Mutating a minibinder against GL26777

The target is GL26777 from the obscura group, possibly a single domain of the protein: MWSNTGAARVQREINTAMHLRSTGGETTERGFKLWLVDQSWSNLCVEIHGPPDSPYEGGVFVVKILVPDTYPVVPPQVEFRTRIWHPNISPESGAISLDILWKGWSPDMSIRTILMTVRNIIANPDMGTPFDDDVARQYIHKHELFVRTAKHWTNRYANGPNIIPEFDEKIQALKDLGMYECLARSILSKKDWDVGKVSHNFLTIKSQHEN

The starting design is a 94-residue minibinder: MSKEERRQYIMRVNFYRQLRAIKKLFERVLEILVGLSPKRQLNALLKEKRTAIKETRDHLEKNGVPEEDIKSLMRQLISQLNYFFKEPIKEILE

In silico complex, binder last:
């Protein structure tokens, strides 16, 4: 008989299958930090540390997990809430391209399975299921630039250690033209940090609105 | 096609539709943030958010998607839109 208690299933999973090093359920093995939102076992936040030897190293990424009443028959909704420059994750929405979250989901899977898989995809982008065309293109064709872009986003959004002064200067140049910083970073990243191209397009749009 | 296979197909198609909608909004956001006063920028962004939500729900209903699936897809879209607009709205208000 089905139970509308996906939250109860998650609670048992955390207490039993993911046995935490501390009572209270705030830390999982291997560097996950998990907590409840509004004391709800159906609304979880998890911190995932950026993998070593990746552009994300030293960063801390928050992931939100919403558990439906019909879990584990239906997979939970999982989205990044720390912005990340990654081929399988939307830079705009935090959506994740990962088969186990939809077509590859099996009810014998668990929150732990999801967290381990998400951490692994961060370290090992899957170019068979790319999410964002601009990020994937940069990853494949301009990999050194991809690494610097990912480091820059990790520094600015995830408290990562790698500052890229060239990128900060390019962002400031667009801000001096009147562009908001978040827009400048996003557009420059997608256009391979070509400030000339981005500034030309911006000034063209600005001229159209003034006339 | 089994009921579950049909549902997974519907979810996949609408996942990619939402991706395209957010990319289109990025271009629209550029035009709004360049051309309008900060107060008008905020109202325009909120209007774009409401329009995206309405158009997506209307599309799902027109194509006969079951209501329980519509609710799930719309919750996902709204979460993604809220996240997308968070940073621009913060900068307007500063």
């Amino acid at each position: 008989m089905w139970s509308n208690t996906g939250a109860a299933r998650v609670q048992r999973e955390i207490n039993t299958a993911m046995h935490l090093r501390s009572t209270g359920g705030e830390t999982t093995e291997r560097g996950f930090k998990l907590w409840l939102v509004d004391q709800s076992w159906s609304n979880l936040c998890v911190e995932i540390h950026g993998p070593p030897d990746s552009p994300y190293e030293g960063g801390v990424f928050v992931v939100k997990i919403l558990v439906p009443d019909t879990y584990p028959v239906v997979p939970p909704q999982v989205e990044f809430r720390t912005r990340i420059w990654h081929p399988n994750i939307s830079p705009e929405s935090g959506a994740i391209s990962l088969d186990i979250l939809w077509k590859g989901w099996s009810p014998d899977m668990s929150i732990r399975t999801i967290l381990m898989t998400v951490r692994n995809i961060i370290a090992n982008p899957d170019m068979g299921t790319p999410f964002d065309d601009d990020v994937a293109r940069q990853y494949i064709h301009k990999h050194e630039l991809f690494v610097r872009t990912a480091k820059h986003w990790t520094n600015r959004y995830a408290n990562g250690p790698n500052i890229i002064p060239e990128f900060d200067e390019k962002i400031q140049a667009l801000k001096d033209l009147g562009m908001y910083e978040c827009l400048a970073r996003s557009i420059l990243s997608k256009k391979d940090w070509d400030v000339g191209k981005v500034s030309h397009n911006f000034l063209t749009i600005k001229s159209q609105h003034e006339n | 096609m089994s009921k579950e296979e049909r549902r997974q197909y519907i979810m996949r198609v609408n996942f990619y539709r939402q991706l395209r909608a957010i990319k289109k909004l990025f271009e629209r956001v550029l035009e709004i943030l360049v051309g309008l006063s900060p107060k008008r920028q905020l109202n325009a962004l909120l209007k774009e958010k409401r329009t995206a939500i309405k158009e997506t729900r209307d599309h799902l209903e027109k194509n006969g998607v079951p209501e329980e699936d519509i609710k799930s897809l719309m919750r996902q879209l709204i979460s993604q839109l809220n996240y997308f607009f968070k940073e621009p709205i913060k900068e307007i208000l500063e």

The binder meets the target mainly through its first and third helices. Helix 1 runs from the target's Val74 and Trp102, past Phe131, to a hydrophobic patch around Leu183, Ile187 and Ile205. Helix 3 follows the target's Gln77 to Arg83, passes Glu92 and Ser93, and ends near Tyr157, Tyr180 and Cys182. All structures and binding outcomes here come from computational prediction, and none has been measured.

1. The first variant carries F15Y, in helix 1, where the binder's Phe15 rests against the target's Ala95 and Phe131. In the model, the mutation appears to leave binding about the same. Tyr15 gives up that packing and hydrogen bonds to the target's Glu79, an exchange that may roughly break even. The starting design remains the best so far.

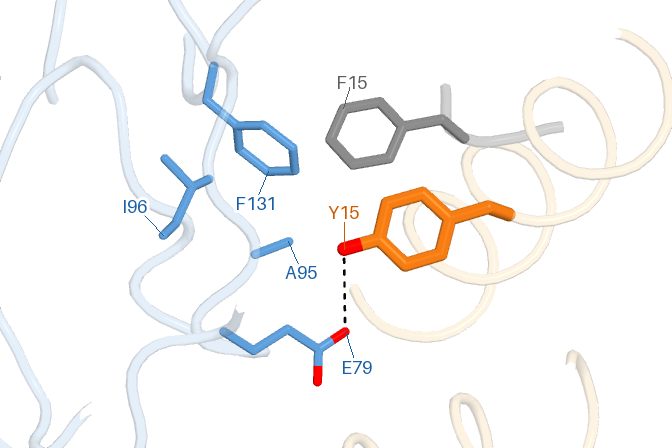
F15Y near the target's Glu79, Ala95 and Phe131, with the old side chain in gray, the new one in orange and target residues in blue. Here and below, any dashes link polar atoms that lie close in one sampled model; the description keeps to bonds found in a majority of the models.

2. This variant combines F15M, F26K and L33F in helix 1. Besides the Phe15 contacts, it puts at stake the packing of Phe26 on the target's Leu183, Ser186, Ile187 and Lys190, and of Leu33 on its Tyr180 and Leu183. Adding these mutations should weaken binding, and they are not kept. Met15 moves to the target's Trp102, while Phe33 retains the leucine's partners. Lys26 forms a salt bridge with the target's Glu92 but leaves the hydrophobic patch and lies near the like-charged Lys190. That is a plausible cost, though its share cannot be separated.

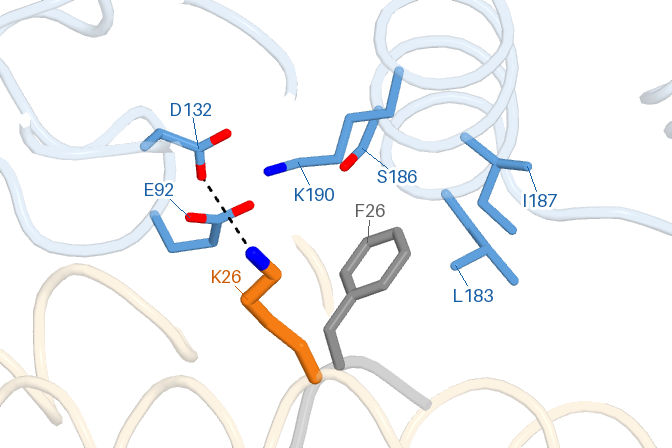
F26K with the target's Glu92, Leu183, Ile187 and Lys190.

3. Next come R12L, L19I and F26Y, also in helix 1. Arg12 lies on the target's Trp102, close to Lys103; Leu19 touches its Phe131; and Phe26 sits on the hydrophobic patch. Interaction with the target is predicted to be disfavoured, so the variant is dropped. Leu12 shifts to the target's Pro75, and Ile19 only grazes Ser93 and Ala95. Tyr26 touches the target's Glu92 and hydrogen bonds to Ser186, but loses Leu183 and Ile187. Both replacements of Phe26 thus abandon the patch, although neither is tested alone.

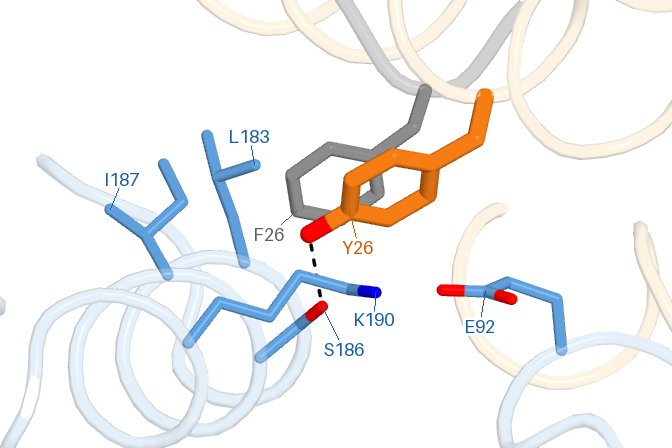
F26Y with the target's Glu92, Leu183, Ser186 and Ile187.

4. Q41D alters helix 2, where Gln41 both hydrogen bonds to and packs against the target's Tyr180. The variant probably binds far less strongly, by prediction, and is discarded. The model finds no reliable placement for the binder. Aspartate is shorter and charged, so it may be unable to reproduce the glutamine's contact with the ring.

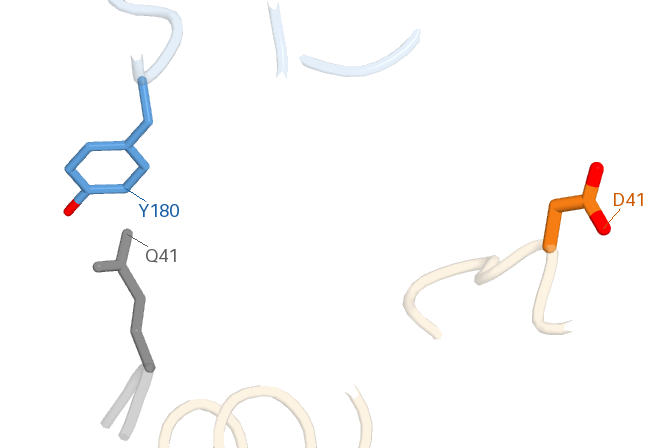
Q41D beside the target's Tyr180, overlaid on the earlier design's pose.

5. E87I lies in helix 3. Glu87 forms a salt bridge with the target's Arg83, hydrogen bonds to Tyr157, and packs on Tyr157 and Cys182. In the model, E87I appears to leave the binder much worse at binding, and glutamate stays. The predicted complex is too uncertain to supply new contacts, but isoleucine can make neither polar interaction, which likely explains the loss.

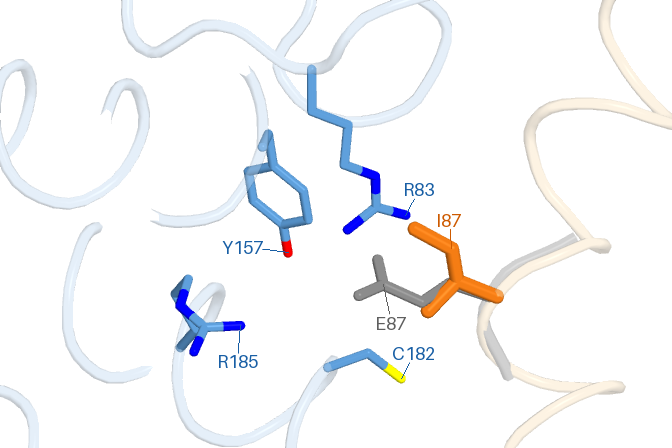
E87I with the target's Arg83, Tyr157 and Cys182.

6. L33M changes the helix 1 leucine that lies against the target's Tyr180 and Leu183. Adding it should make little difference to predicted binding, and it is not adopted. Met33 keeps both partners, although the binder's Leu30 loses touch with Leu183. The position seems to accept another hydrophobic side chain of similar size.

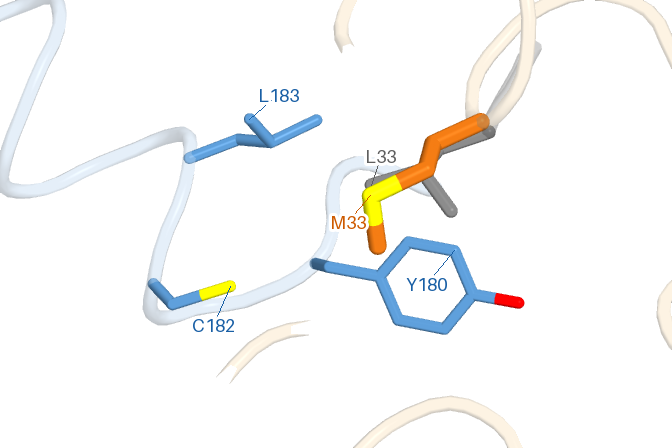
L33M with the target's Tyr180, Cys182 and Leu183.

7. This variant joins S37D, Q80M and F84L. Ser37, in a loop, has no consistent target contact. In helix 3, Gln80 hydrogen bonds to the target's Glu79 and touches Ser93, while Phe84 lies against its Glu92. Interaction is predicted to be strongly disfavoured, and the set is rejected. With no dependable model of the complex, this result alone cannot single out a mutation.

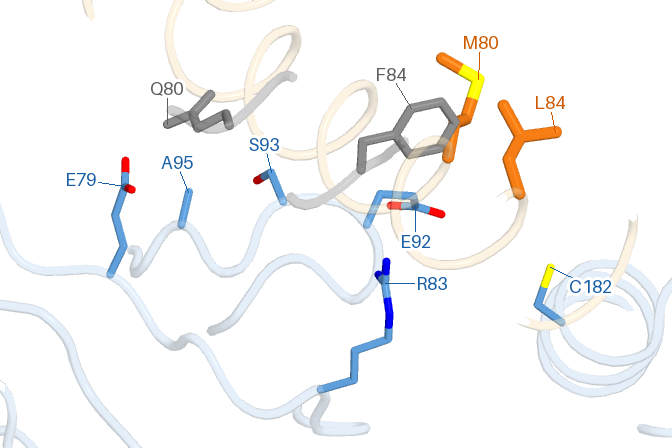
Q80M and F84L near the target's Glu79, Glu92 and Ser93, overlaid on the earlier design's pose.

8. Q80M is now made alone, replacing the same glutamine beside the target's Glu79 and Ser93. The variant is predicted to bind more strongly and becomes the best design so far. Met80 keeps the Ser93 contact without the hydrogen bond, so a flexible nonpolar side chain may suit this spot better. The loss in variant 7 therefore seems to involve S37D, F84L or both.

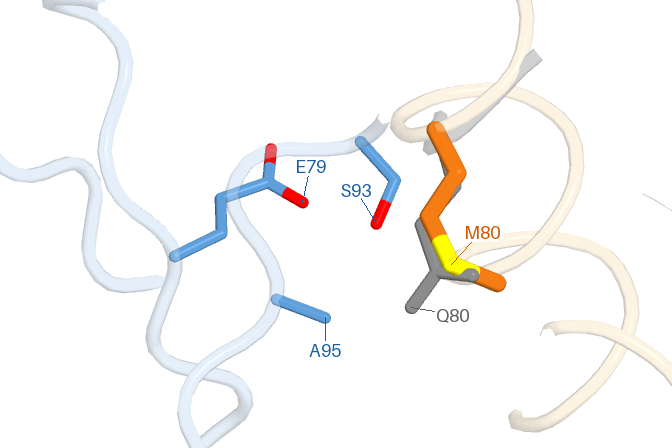
Q80M with the target's Glu79, Ser93 and Ala95.

9. E87L is made on the Q80M design, where Glu87 still engages the target's Arg83, Tyr157 and Cys182. In the model, it appears to leave the binder far poorer at binding, and it is set aside. Again no trustworthy pose emerges. Two differently shaped hydrophobic residues now give the same result, suggesting that the carboxylate is what matters.

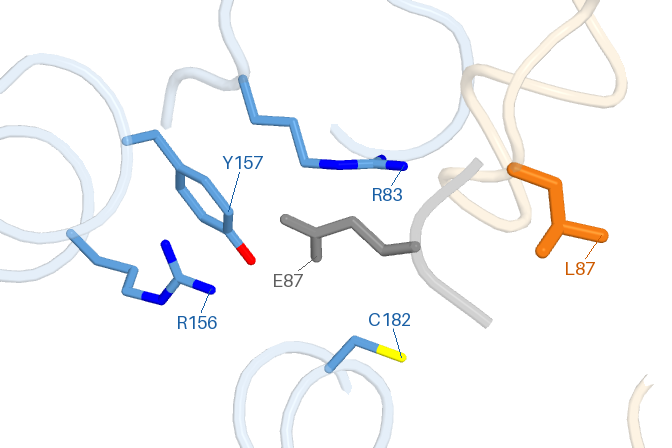
E87L with the target's Arg83, Tyr157 and Cys182, overlaid on the earlier design's pose.

10. M11A shortens a helix 1 residue that has no persistent contact with the target. Adding it should make binding much weaker, so Met11 is retained. Ala11 makes no steady contact either, but its surroundings change. The start of the helix gains contacts with the target's Val74, Pro75 and Lys103, while the binder's Phe15, Leu19 and Lys23 lose Ala95, Phe131 and Asp132, respectively. Met11 may help seat the helix indirectly.

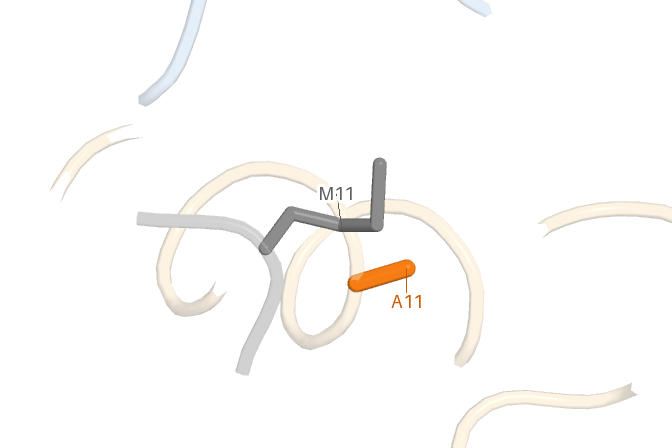
M11A, with no target residue close enough to be drawn.

11. Q76S replaces the helix 3 glutamine that packs against the target's Gln77. Interaction is predicted to be heavily disfavoured, and the best design so far is unchanged. Ser76 only brushes the target's Leu66, Gln77 and Glu79. The binder shifts, its Phe15 leaving the target's Ala95 and its Tyr83 leaving Glu92 and Gly94. In this design, serine apparently finds nothing to replace the lost packing.

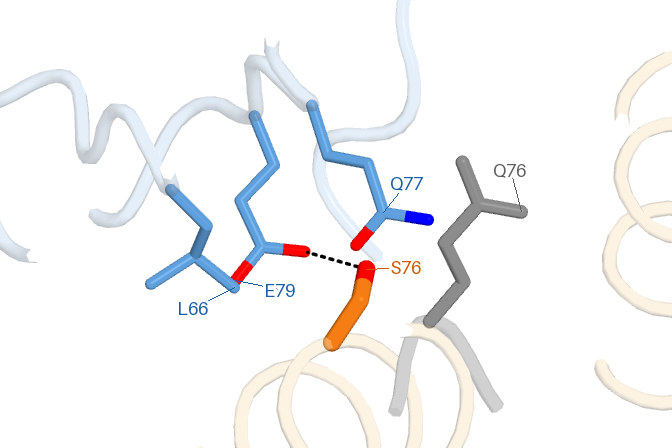
Q76S with the target's Leu66, Gln77 and Glu79.

12. M80H exchanges the helix 3 methionine that touches the target's Ser93. The variant probably binds less strongly, according to the model, so Met80 stays. Yet His80 hydrogen bonds to the target's Glu79 and Ser93 backbone, and also reaches Ala95. These added contacts do not explain the result, though both polar residues seen here fare worse than methionine.

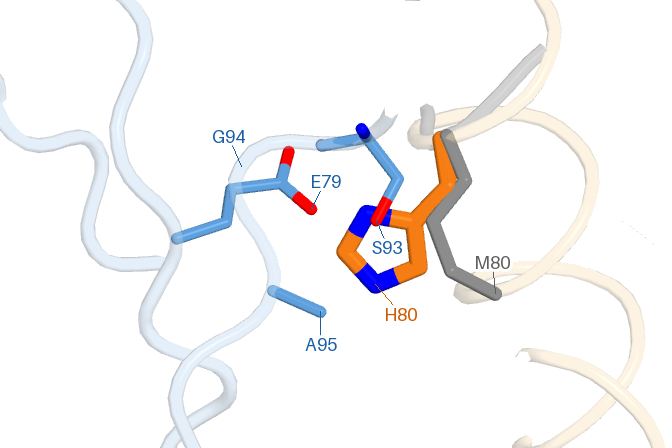
M80H with the target's Glu79, Ser93 and Ala95.

13. This variant combines R12E, F15Y and S79D. In the best design so far, Arg12 touches the target's Trp102, Phe15 touches its Ala95, and Ser79 of helix 3 hydrogen bonds to its Glu79. In the model, the combination appears to make binding far worse, and it is dropped. No convincing pose is found. Repulsion between the binder's new Asp79 and the target's Glu79 is one possible cause.

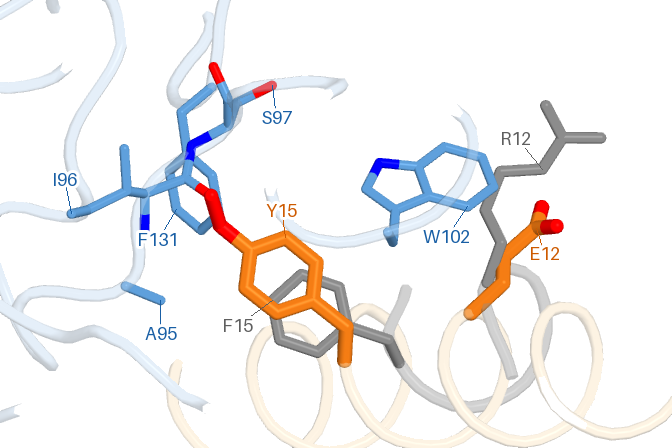
R12E and F15Y near the target's Ala95, Trp102 and Phe131.

14. R12E and F15Y are now joined by L19A, which trims the leucine lying on the target's Phe131. Adding these three should tighten predicted binding, and the variant becomes the best design so far. Glu12 stays on the target's Trp102, Tyr15 touches both Ala95 and Trp102, and Ala19 still meets Phe131. The binder's unchanged Tyr16 now packs on the target's Ser97 and Trp102 and hydrogen bonds to the latter. A smaller residue at 19 may let the helix settle closer, but credit belongs to the set. Comparison with variant 13 casts suspicion on S79D without isolating it, since L19A differs too.

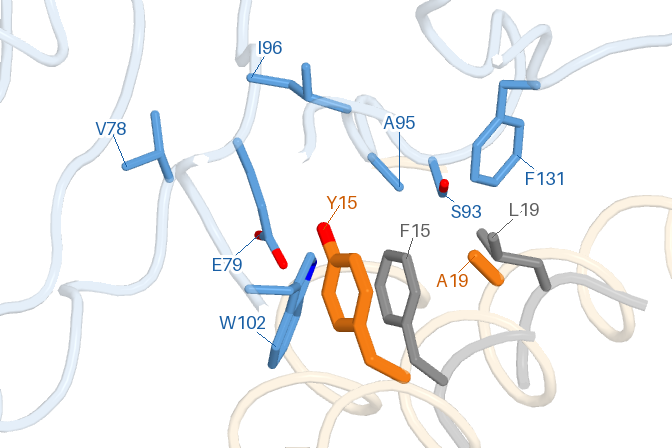
F15Y and L19A with the target's Ala95, Trp102 and Phe131.

15. Q76S is made on this updated design, where Gln76 still rests on the target's Gln77. Interaction is predicted to be favoured, and the mutation is kept. Ser76 now hydrogen bonds to the target's Glu79, and the binder's Gln8, Ile22 and Met80 gain contacts with Val74, Glu92 and Glu79, respectively. The contrast with variant 11 suggests that the helix 1 mutations position the binder so that serine can reach a partner.

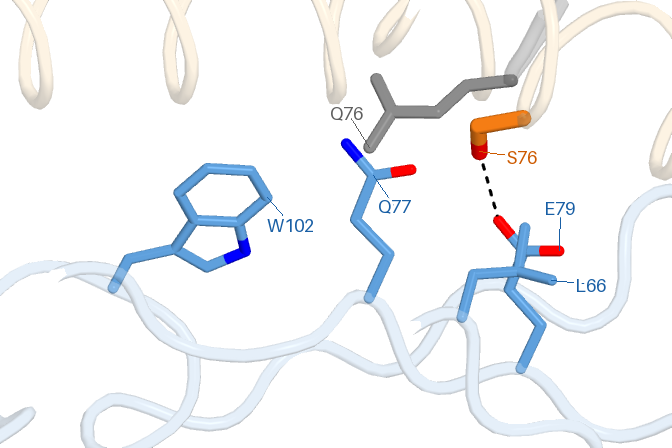
Q76S with the target's Gln77, Glu79 and Trp102.

The best design overall carries R12E, F15Y, L19A, Q76S and Q80M. It has a confidently modelled interface and is predicted to bind far better than the starting design.

Its sequence is: MSKEERRQYIMEVNYYRQARAIKKLFERVLEILVGLSPKRQLNALLKEKRTAIKETRDHLEKNGVPEEDIKSLMRSLISMLNYFFKEPIKEILE

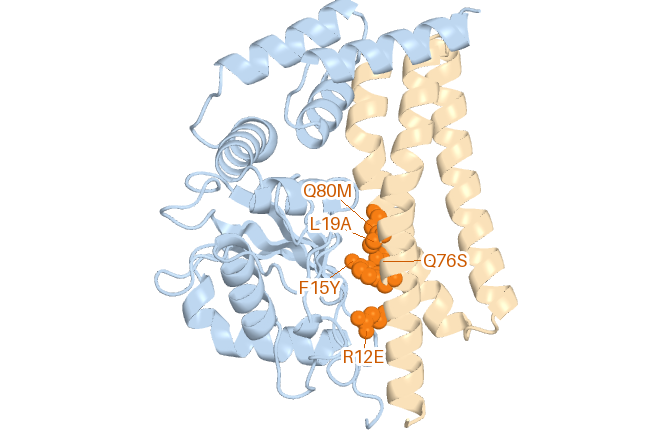
The whole final complex, with the target in pale blue, the binder in pale orange and the mutated side chains as orange spheres.

For this target, the predictions favour a glutamate at binder position 87, facing the target's Arg83 and Tyr157, and a glutamine at 41 against its Tyr180. The target's hydrophobic patch is covered by the binder's Phe26, Leu30, Leu33 and Val34, with methionine tolerated at 33. Three untested binder residues also persist at the interface: Lys23 pairs with the target's Asp132 and Asp134, Tyr83 bonds to its Arg83 backbone, and Glu91 to its Glu181 and Cys182 backbone.

Near the target's Ser93, the predictions prefer methionine at binder position 80 to glutamine or histidine. Along its Trp102 and Phe131, they favour Glu12, Tyr15 and Ala19 as a set, and serine at 76 only once that set is present. They argue against isoleucine or leucine at 87, aspartate at 41, and trimming Met11 to alanine. More tentatively, because these mutations came in groups, they discourage lysine or tyrosine at 26, aspartate at 79, and pairing S37D with F84L.